# Side-chain changes in a nanobody designed against a PaaI family thioesterase

The target was a bacterial PaaI family thioesterase: MSLIPDSELSGYAKLIGYRLMRWEPDFAEIVLDLGPEHHNRGHVAHGGVLATLIDTACGFAGCWAPPGESRAAVTLSMTTQFLAPAKSGRLIATGRRVGGGRGVFFATAEIRDADGAVVARGEGVFRYRDSSNRP

The starting nanobody, numbered sequentially like the target, was: QVQLVESGGGLVQAGGSLRLSCAASGFTSLIGNMYWYRQAPGKEREWVAAIALGSGSTRYADSVKGRFTISRDNAKNTVYLQMNSLKPEDTAVYYCNVRIPDWSGDSPHYWGQGTQVTVSA

The two are predicted to dock like this:
Amino acid sequence: MSLIPDSELSGYAKLIGYRLMRWEPDFAEIVLDLGPEHHNRGHVAHGGVLATLIDTACGFAGCWAPPGESRAAVTLSMTTQFLAPAKSGRLIATGRRVGGGRGVFFATAEIRDADGAVVARGEGVFRYRDSSNRP
Amino acid sequence: QVQLVESGGGLVQAGGSLRLSCAASGFTSLIGNMYWYRQAPGKEREWVAAIALGSGSTRYADSVKGRFTISRDNAKNTVYLQMNSLKPEDTAVYYCNVRIPDWSGDSPHYWGQGTQVTVSA
């Protein structure tokens, strides 16, 4: 069950169709059910869709915050290795914060298909935003 | 519209108990984390307790640990704060709060109106 209700999704999350399923300290799980709208002209998932999942899984993983705190970030740099084509079914991206400090964090992510085969891997460097914004 | 409504506050003698409720509407289910905060007269609002609705894990401020218990009823979209062994220093307006998960921008926060708890000596 998705952790973010549809009414609160960003426009990009709605457009691509990915959903946050787990969010824990230094960890996130994102899912996407592939459809024709995600395909390139070769009828497999567009590399940009896979890169979106790597970016999003990494970002959430580094921005989990305990109660009373808030963290947000921007991507500074990321890489993605495309290891196998994916045509249909559910993709599962898992992200992990693997290092960093107060200003910058490092994360890795991996995308697997429903059979557990690795479709893509990646990593990124992210800069924490000022989290002083309050309602 | 996301709305949070607290209830269950009142006047109680020291050593007594109260149970606060926070009813949420505007969601089809409670998602993310729910929080209780309190604000005593002349003081800043402080965090009291939290529950992660997905995992059910809980956290407490040191000042209330062992005395307060946060719990949830996802079917009713309601979170509770059971307050035992109350002390005069627990006197405050208690607020519930929900934060929508996000990483790349501002995370919206929703606050209730608050419920008054007064603990007399």
């Amino acid at each position: 069950m998705s952790l973010i209700p549809d009414s609160e999704l960003s426009g990009y999350a709605k457009l691509i169709g990915y959903r946050l399923m787990r969010w824990e300290p230094d960890f996130a799980e994102i899912v996407l059910d592939l459809g024709p709208e995600h395909h390139n002209r070769g009828h497999v998932a567009h590399g940009g869709v896979l890169a979106t999942l790597i970016d999003t899984a990494c970002g959430f993983a580094g921005c989990w915050a305990p109660p009373g705190e808030s963290r947000a970030a921007v991507t500074l740099s990321m890489t993605t290795q495309f290891l196998a084509p994916a045509k249909s079914g559910r993709l599962i991206a898992t992200g992990r914060r693997v290092g960093g400090g107060r200003g910058v964090f490092f994360a890795t992510a991996e995308i697997r298909d429903a059979d557990g085969a690795v479709v893509a891997r990646g990593e990124g460097v992210f800069r924490y935003r000022d989290s002083s914004n309050r309602p | 519209q996301v709305q949070l409504v607290e209830s269950g506050g009142g006047l109680v003698q020291a050593g007594g108990s109260l149970r606060l409720s926070c009813a949420a509407s505007g969601f089809t289910s409670l998602i993310g984390n729910m929080y209780w905060y309190r604000q005593a007269p002349g003081k800043e609002r402080e965090w009291v307790a939290a529950i992660a609705l997905g995992s059910g894990s809980t956290r407490y401020a040191d000042s209330v640990k062992g005395r307060f218990t946060i719990s949830r009823d996802n079917a009713k979209n309601t979170v509770y704060l059971q307050m035992n062994s109350l002390k005069p220093e627990d006197t405050a307006v208690y607020y519930c709060n929900v934060r929508i998960p996000d990483w790349s921008g501002d995370s919206p926060h929703y606050w209730g109106q608050g419920t008054q708890v007064t603990v007399s000596a």

All structures and binding outcomes described here were predicted computationally, and none was measured in an assay.

## p.His109Trp

With p.His109Trp in CDR3, the design performed on a par with the starting sequence in silico and was set aside. Histidine had made no stable contact, whereas tryptophan reached target Asn133. Binder Tyr37 also gained a hydrogen bond to the backbone of target Gly68, but binder Ala50 and Arg59 lost their packing against target Pro67. Gains and losses may have cancelled.

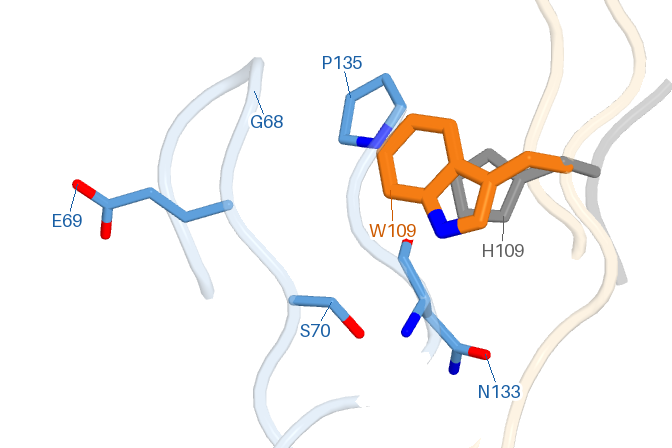
The p.His109Trp change near target Asn133 and Pro135, with the old side chain in gray, the new one in orange and target residues in blue. Here and below, any dashes link polar atoms that lie close in one sampled model; the text follows the consensus of the predictions, so the two can differ.

## p.Phe27Leu

The CDR1 change p.Phe27Leu outperformed the starting design in silico and gave the new parent sequence. Phenylalanine had rested against Pro5 in the target's N-terminal loop, which leucine only grazed. A smaller hydrophobic group may have been easier to accommodate, although the contacts did not explain the gain.

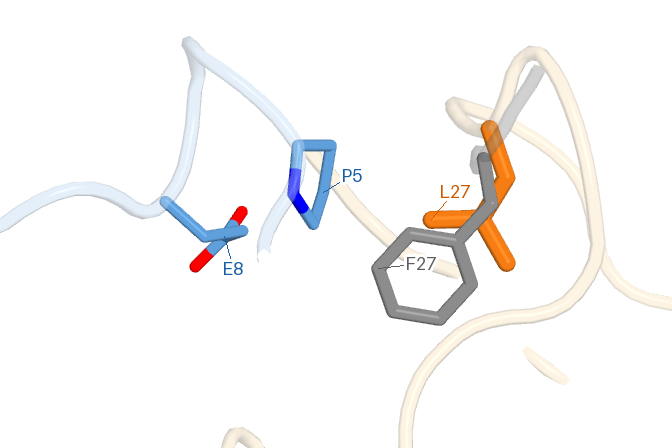
The p.Phe27Leu change with target Pro5 and Glu8.

## p.Ile31Phe, p.Tyr35Arg and p.Ser55Asn

Together, p.Ile31Phe and p.Tyr35Arg in CDR1 and p.Ser55Asn in CDR2 outperformed the parent sequence in silico, and all three were kept. Phenylalanine lay against target Pro5, as isoleucine had. At position 35, tyrosine's packing on target Pro67 gave way to a hydrogen bond from arginine to the backbone of target Glu69, plausibly because a long, flexible donor can reach a loop's exposed carbonyls. Neither residue at position 55 held a stable contact. No single change could be credited.

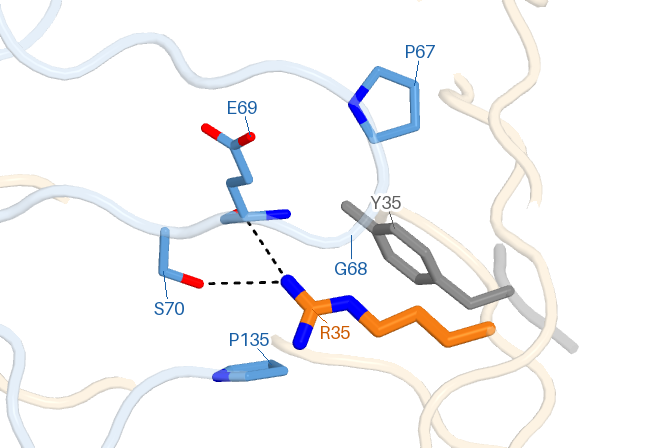
The p.Tyr35Arg change beside the target loop from Pro67 to Ser70.

## p.Arg99Gln

A design carrying p.Arg99Gln in CDR3 outperformed the parent sequence in silico and replaced it. Both side chains hydrogen-bonded to target Ser70, so the contacts offered no clear cause. Glutamine may have supplied that bond without the cost of partly burying a charge.

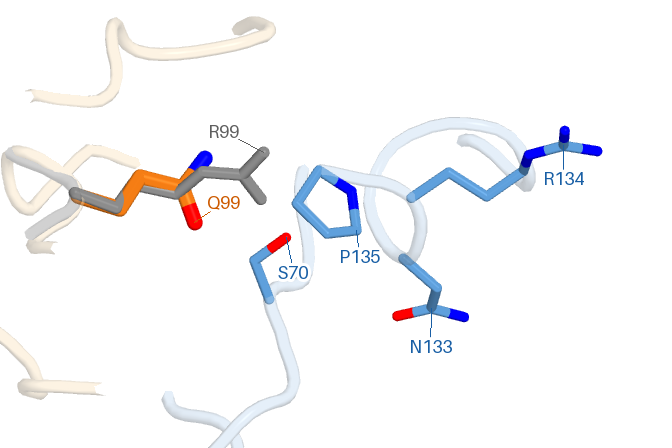
The p.Arg99Gln change with target Ser70 and Asn133 to Pro135.

## p.Ala52Gln

In CDR2, p.Ala52Gln roughly matched the parent sequence in silico and was not retained. Glutamine preserved alanine's packing on target Pro67 and added a hydrogen bond to the backbone of target Ala65. Binder Phe31 also met target Leu3, and binder Asn33 bonded to the backbone of target Glu69. The new hydrogen bonds may have done little more than replace bonds to water.

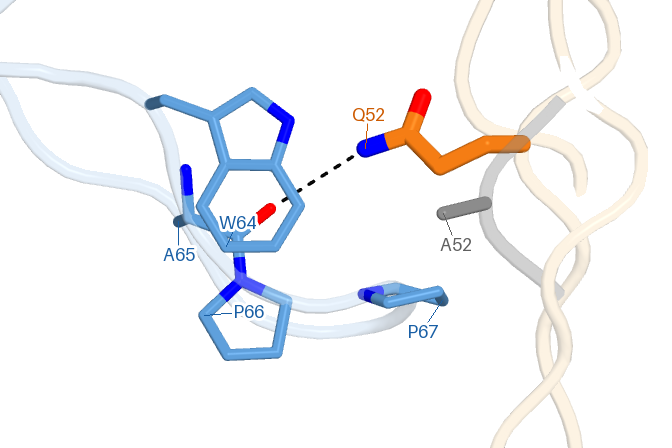
The p.Ala52Gln change alongside target Trp64 to Pro67.

## p.Phe31Lys

The p.Phe31Lys design underperformed the parent sequence in silico, so Phe31 stayed. Lysine failed to maintain the contact with target Pro5, which binder Leu30 took up. Since both isoleucine and phenylalanine had packed there, the proline's nonpolar ring probably favored a hydrophobic partner over a charged one.

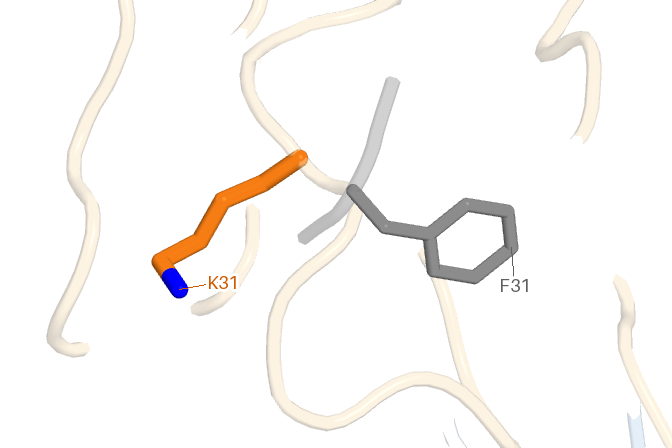
The p.Phe31Lys change, with the old binder laid onto the new pose and no target residue close enough to be drawn.

## p.Thr58Trp

Introducing p.Thr58Trp into CDR2 gave a design that underperformed in silico and was dropped. Threonine had brushed target Pro67, while tryptophan found no lasting partner. Elsewhere, binder Ser29 gained contacts with target Met1 and Ser2, and binder Trp47 with target Pro67. However, binder Phe31, Arg35 and Arg59 lost their packing on target Pro5, Gly68 and Glu69, respectively, suggesting that the bulky ring had shifted the nanobody unfavorably.

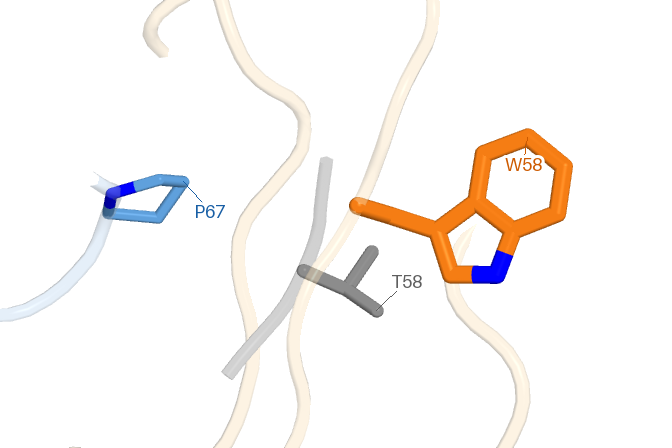
The p.Thr58Trp change near target Pro67.

## p.Pro101Tyr

With p.Pro101Tyr in CDR3, the design underperformed the parent sequence in silico by a wide margin and was discarded. Proline had sat against target Ile4 and Trp23. Tyrosine kept Trp23, lost Ile4, packed on target Phe60 and Arg71, and hydrogen-bonded to the backbones of target Cys63 and Arg71. Binder Leu53 also reached target Trp23. These additions evidently did not compensate, perhaps because proline's compact, rigid ring had held CDR3 in a suitable shape.

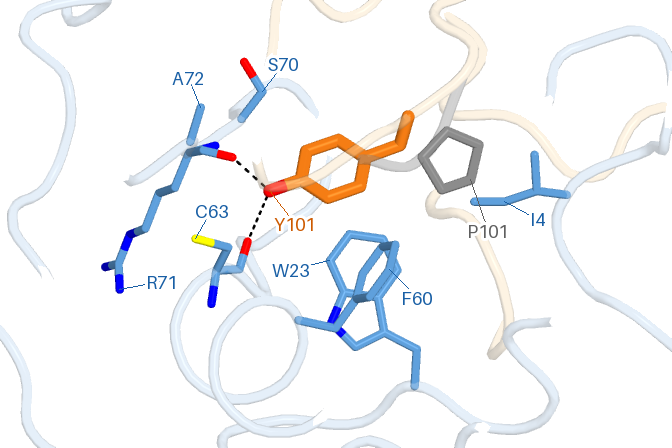
The p.Pro101Tyr change among target Ile4, Trp23, Phe60, Cys63 and Arg71.

## p.Asn55Ile, p.Ser104Asp and p.Gly105Ser

Combining p.Asn55Ile in CDR2 with p.Ser104Asp and p.Gly105Ser in CDR3 yielded a design that underperformed in silico, and none was kept. Isoleucine lost the faint contact that asparagine had by then made with target Trp64. Position 104 retained its backbone hydrogen bond to target Arg129, but aspartate formed no salt bridge. Position 105 still skimmed target Ala72 and Arg129. These small differences neither explained the decline nor singled out a change.

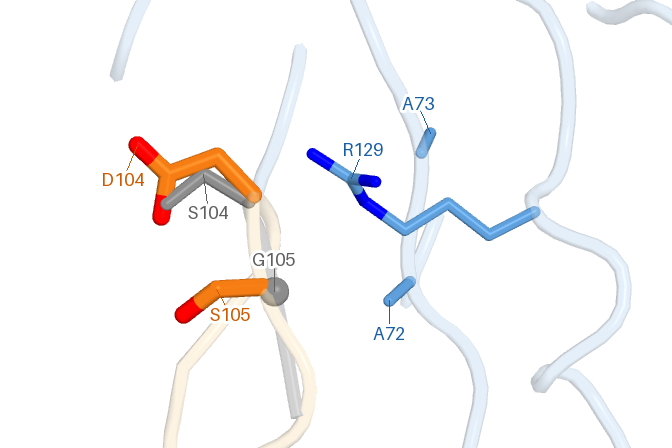
The p.Ser104Asp and p.Gly105Ser changes near target Ala72, Ala73 and Arg129.

## p.His109Thr

The CDR3 change p.His109Thr underperformed the parent sequence in silico, leaving histidine in place. Neither residue engaged the target consistently. Binder Arg59 gained packing on target Pro66, while binder Arg35 lost it on target Gly68. As tryptophan had been tolerated earlier, a ring here may have supported CDR3 indirectly.

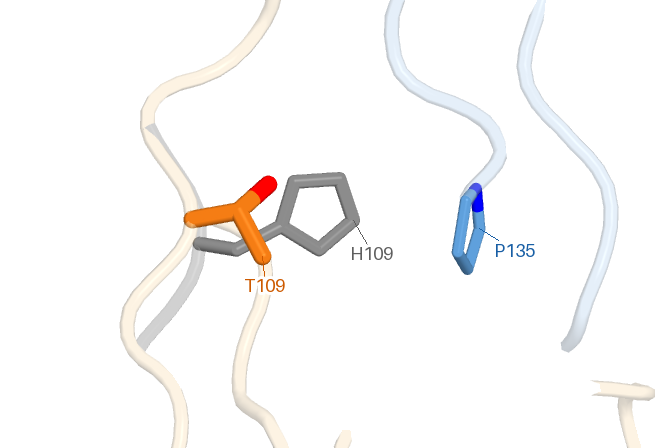
The p.His109Thr change near target Pro135.

## p.Ile100Val

Shortening a CDR3 side chain through p.Ile100Val outperformed the parent sequence in silico, and the change was carried forward. Both residues packed against Glu8 in a target helix, leaving the gain unexplained by contacts. Valine, equally β-branched but smaller, may have fitted more easily.

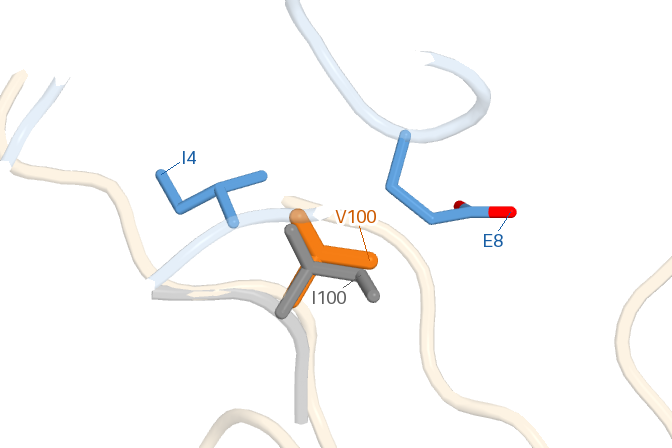
The p.Ile100Val change with target Ile4 and Glu8.

## p.Asn33Lys

The p.Asn33Lys design, altered in CDR1, underperformed heavily in silico and was abandoned. Asparagine had lain lightly along the target loop from Ala65 to Glu69, whereas lysine hydrogen-bonded to the backbones of both those residues. Binder Ser57 gained packing on target Pro67, but binder Arg35 lost it on target Gly68, as did binder Leu53 on target Leu3. A long, charged side chain close to binder Arg35 may have disturbed the fit.

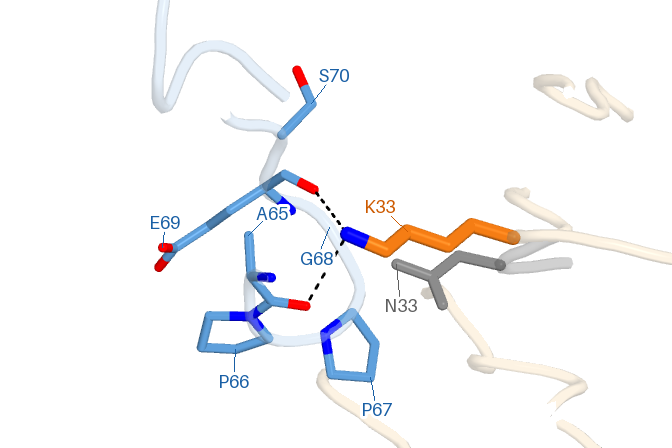
The p.Asn33Lys change against the target loop from Ala65 to Ser70.

## p.Arg35Tyr, p.Ala52Gln and p.Ser57Asp

A design with p.Arg35Tyr in CDR1 and p.Ala52Gln and p.Ser57Asp in CDR2 greatly underperformed the parent sequence in silico and was rejected. Arginine had packed on target Gly68 and bonded to the backbone of target Glu69, while alanine had packed on target Pro67 and serine had grazed it. The variant could not be placed reliably, so its contacts were unknown. Gln52 alone had been neutral earlier, which cast suspicion on the other two changes without separating them.

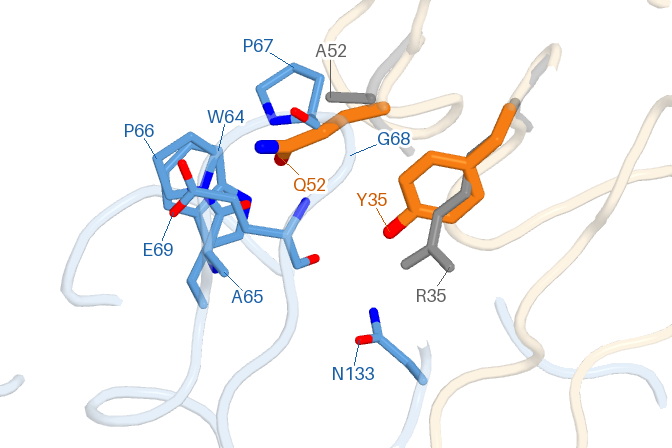
The p.Arg35Tyr and p.Ala52Gln changes near target Trp64 to Glu69, with the variant laid onto the earlier design's pose.

## p.Gly54Ser

In silico, p.Gly54Ser in CDR2 underperformed the parent sequence markedly, and glycine was retained. Glycine had lacked stable contacts, whereas serine packed on target Leu3 and hydrogen-bonded to the backbone of target Trp23. Binder Arg59 also reached target Pro66. The added contacts did not account for the loss, but the loop may have needed backbone angles that glycine adopts most readily.

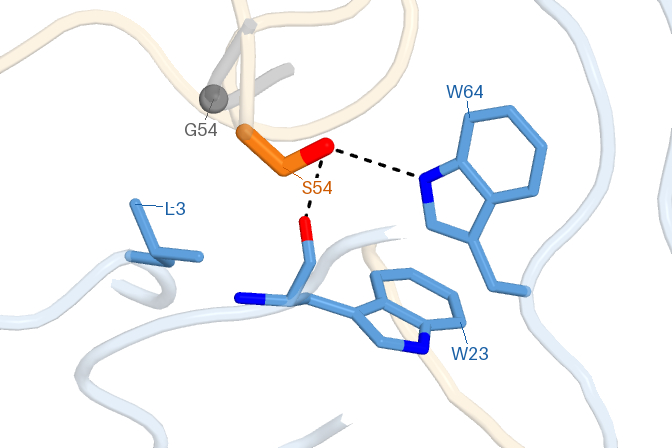
The p.Gly54Ser change with target Leu3, Trp23 and Trp64.

## p.Trp103Phe

The CDR3 change p.Trp103Phe substantially underperformed the parent sequence in silico and was not adopted. Tryptophan had packed against target helix residues Asp55, Thr56, Gly59, Phe60 and Cys63, and strand residues Ala73 and Phe126. Phenylalanine kept the backbone-to-backbone hydrogen bond with Ala73 but no longer packed on Asp55, Ala73 or Phe126. Binder Arg35 also lost its packing on target Gly68. The smaller ring probably left the pocket between helix and strands underfilled.

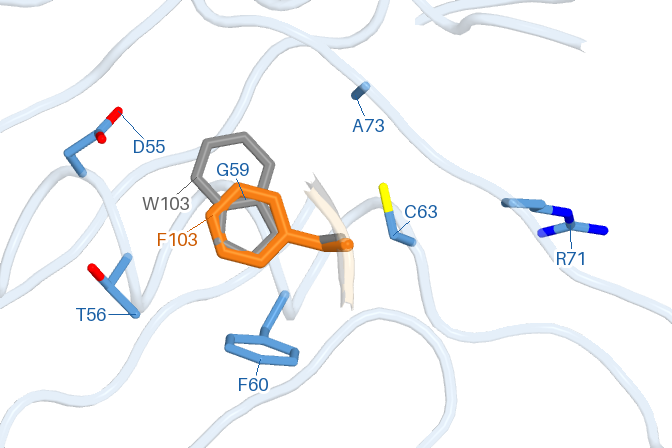
The p.Trp103Phe change among target Asp55, Thr56, Gly59, Phe60, Cys63 and Ala73.

## The final design and the target's preferences

The best design carried p.Phe27Leu, p.Ile31Phe, p.Tyr35Arg, p.Ser55Asn, p.Arg99Gln and p.Ile100Val. It far outperformed the starting nanobody in silico, although its interface was predicted with only moderate confidence.

Its sequence was: QVQLVESGGGLVQAGGSLRLSCAASGLTSLFGNMRWYRQAPGKEREWVAAIALGNGSTRYADSVKGRFTISRDNAKNTVYLQMNSLKPEDTAVYYCNVQVPDWSGDSPHYWGQGTQVTVSA

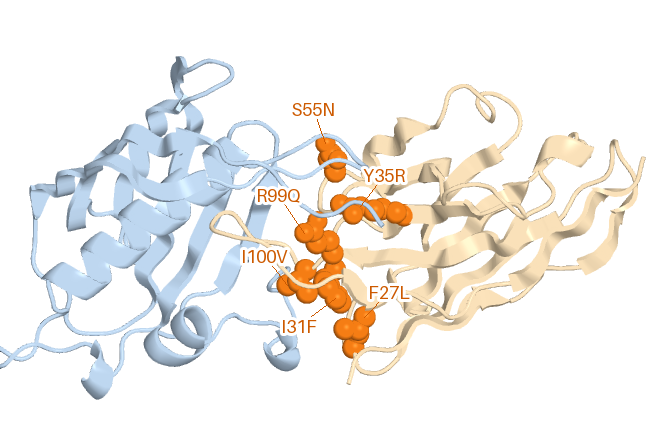
The final complex, with the target in pale blue, the binder in pale orange and side chains that differ from the start as orange spheres.

The predictions favored a large aromatic anchor, binder Trp103, between the target's helix and strands, with compact Pro101 against target Ile4 and Trp23. Along the target's N-terminal stretch of Leu3, Pro5 and Glu8, they favored hydrophobic partners in binder Leu53, Leu27, Phe31 and Val100, while binder Tyr110 hydrogen-bonded to Glu8. The target loop from Pro67 to Glu69 was met by binder Ala50, Ala52 and Trp47 for packing, Arg35 for a backbone hydrogen bond, and Arg59 for a salt bridge to Glu69. Neutral glutamine was preferred to arginine at binder position 99.

In the binder, the predictions argued against lysine at 31 or 33, tryptophan at 58, threonine at 109, and especially the tested replacements of Gly54, Pro101 and Trp103. Extra contacts were not enough in themselves, and the predictions more often favored modest changes that preserved the existing fit.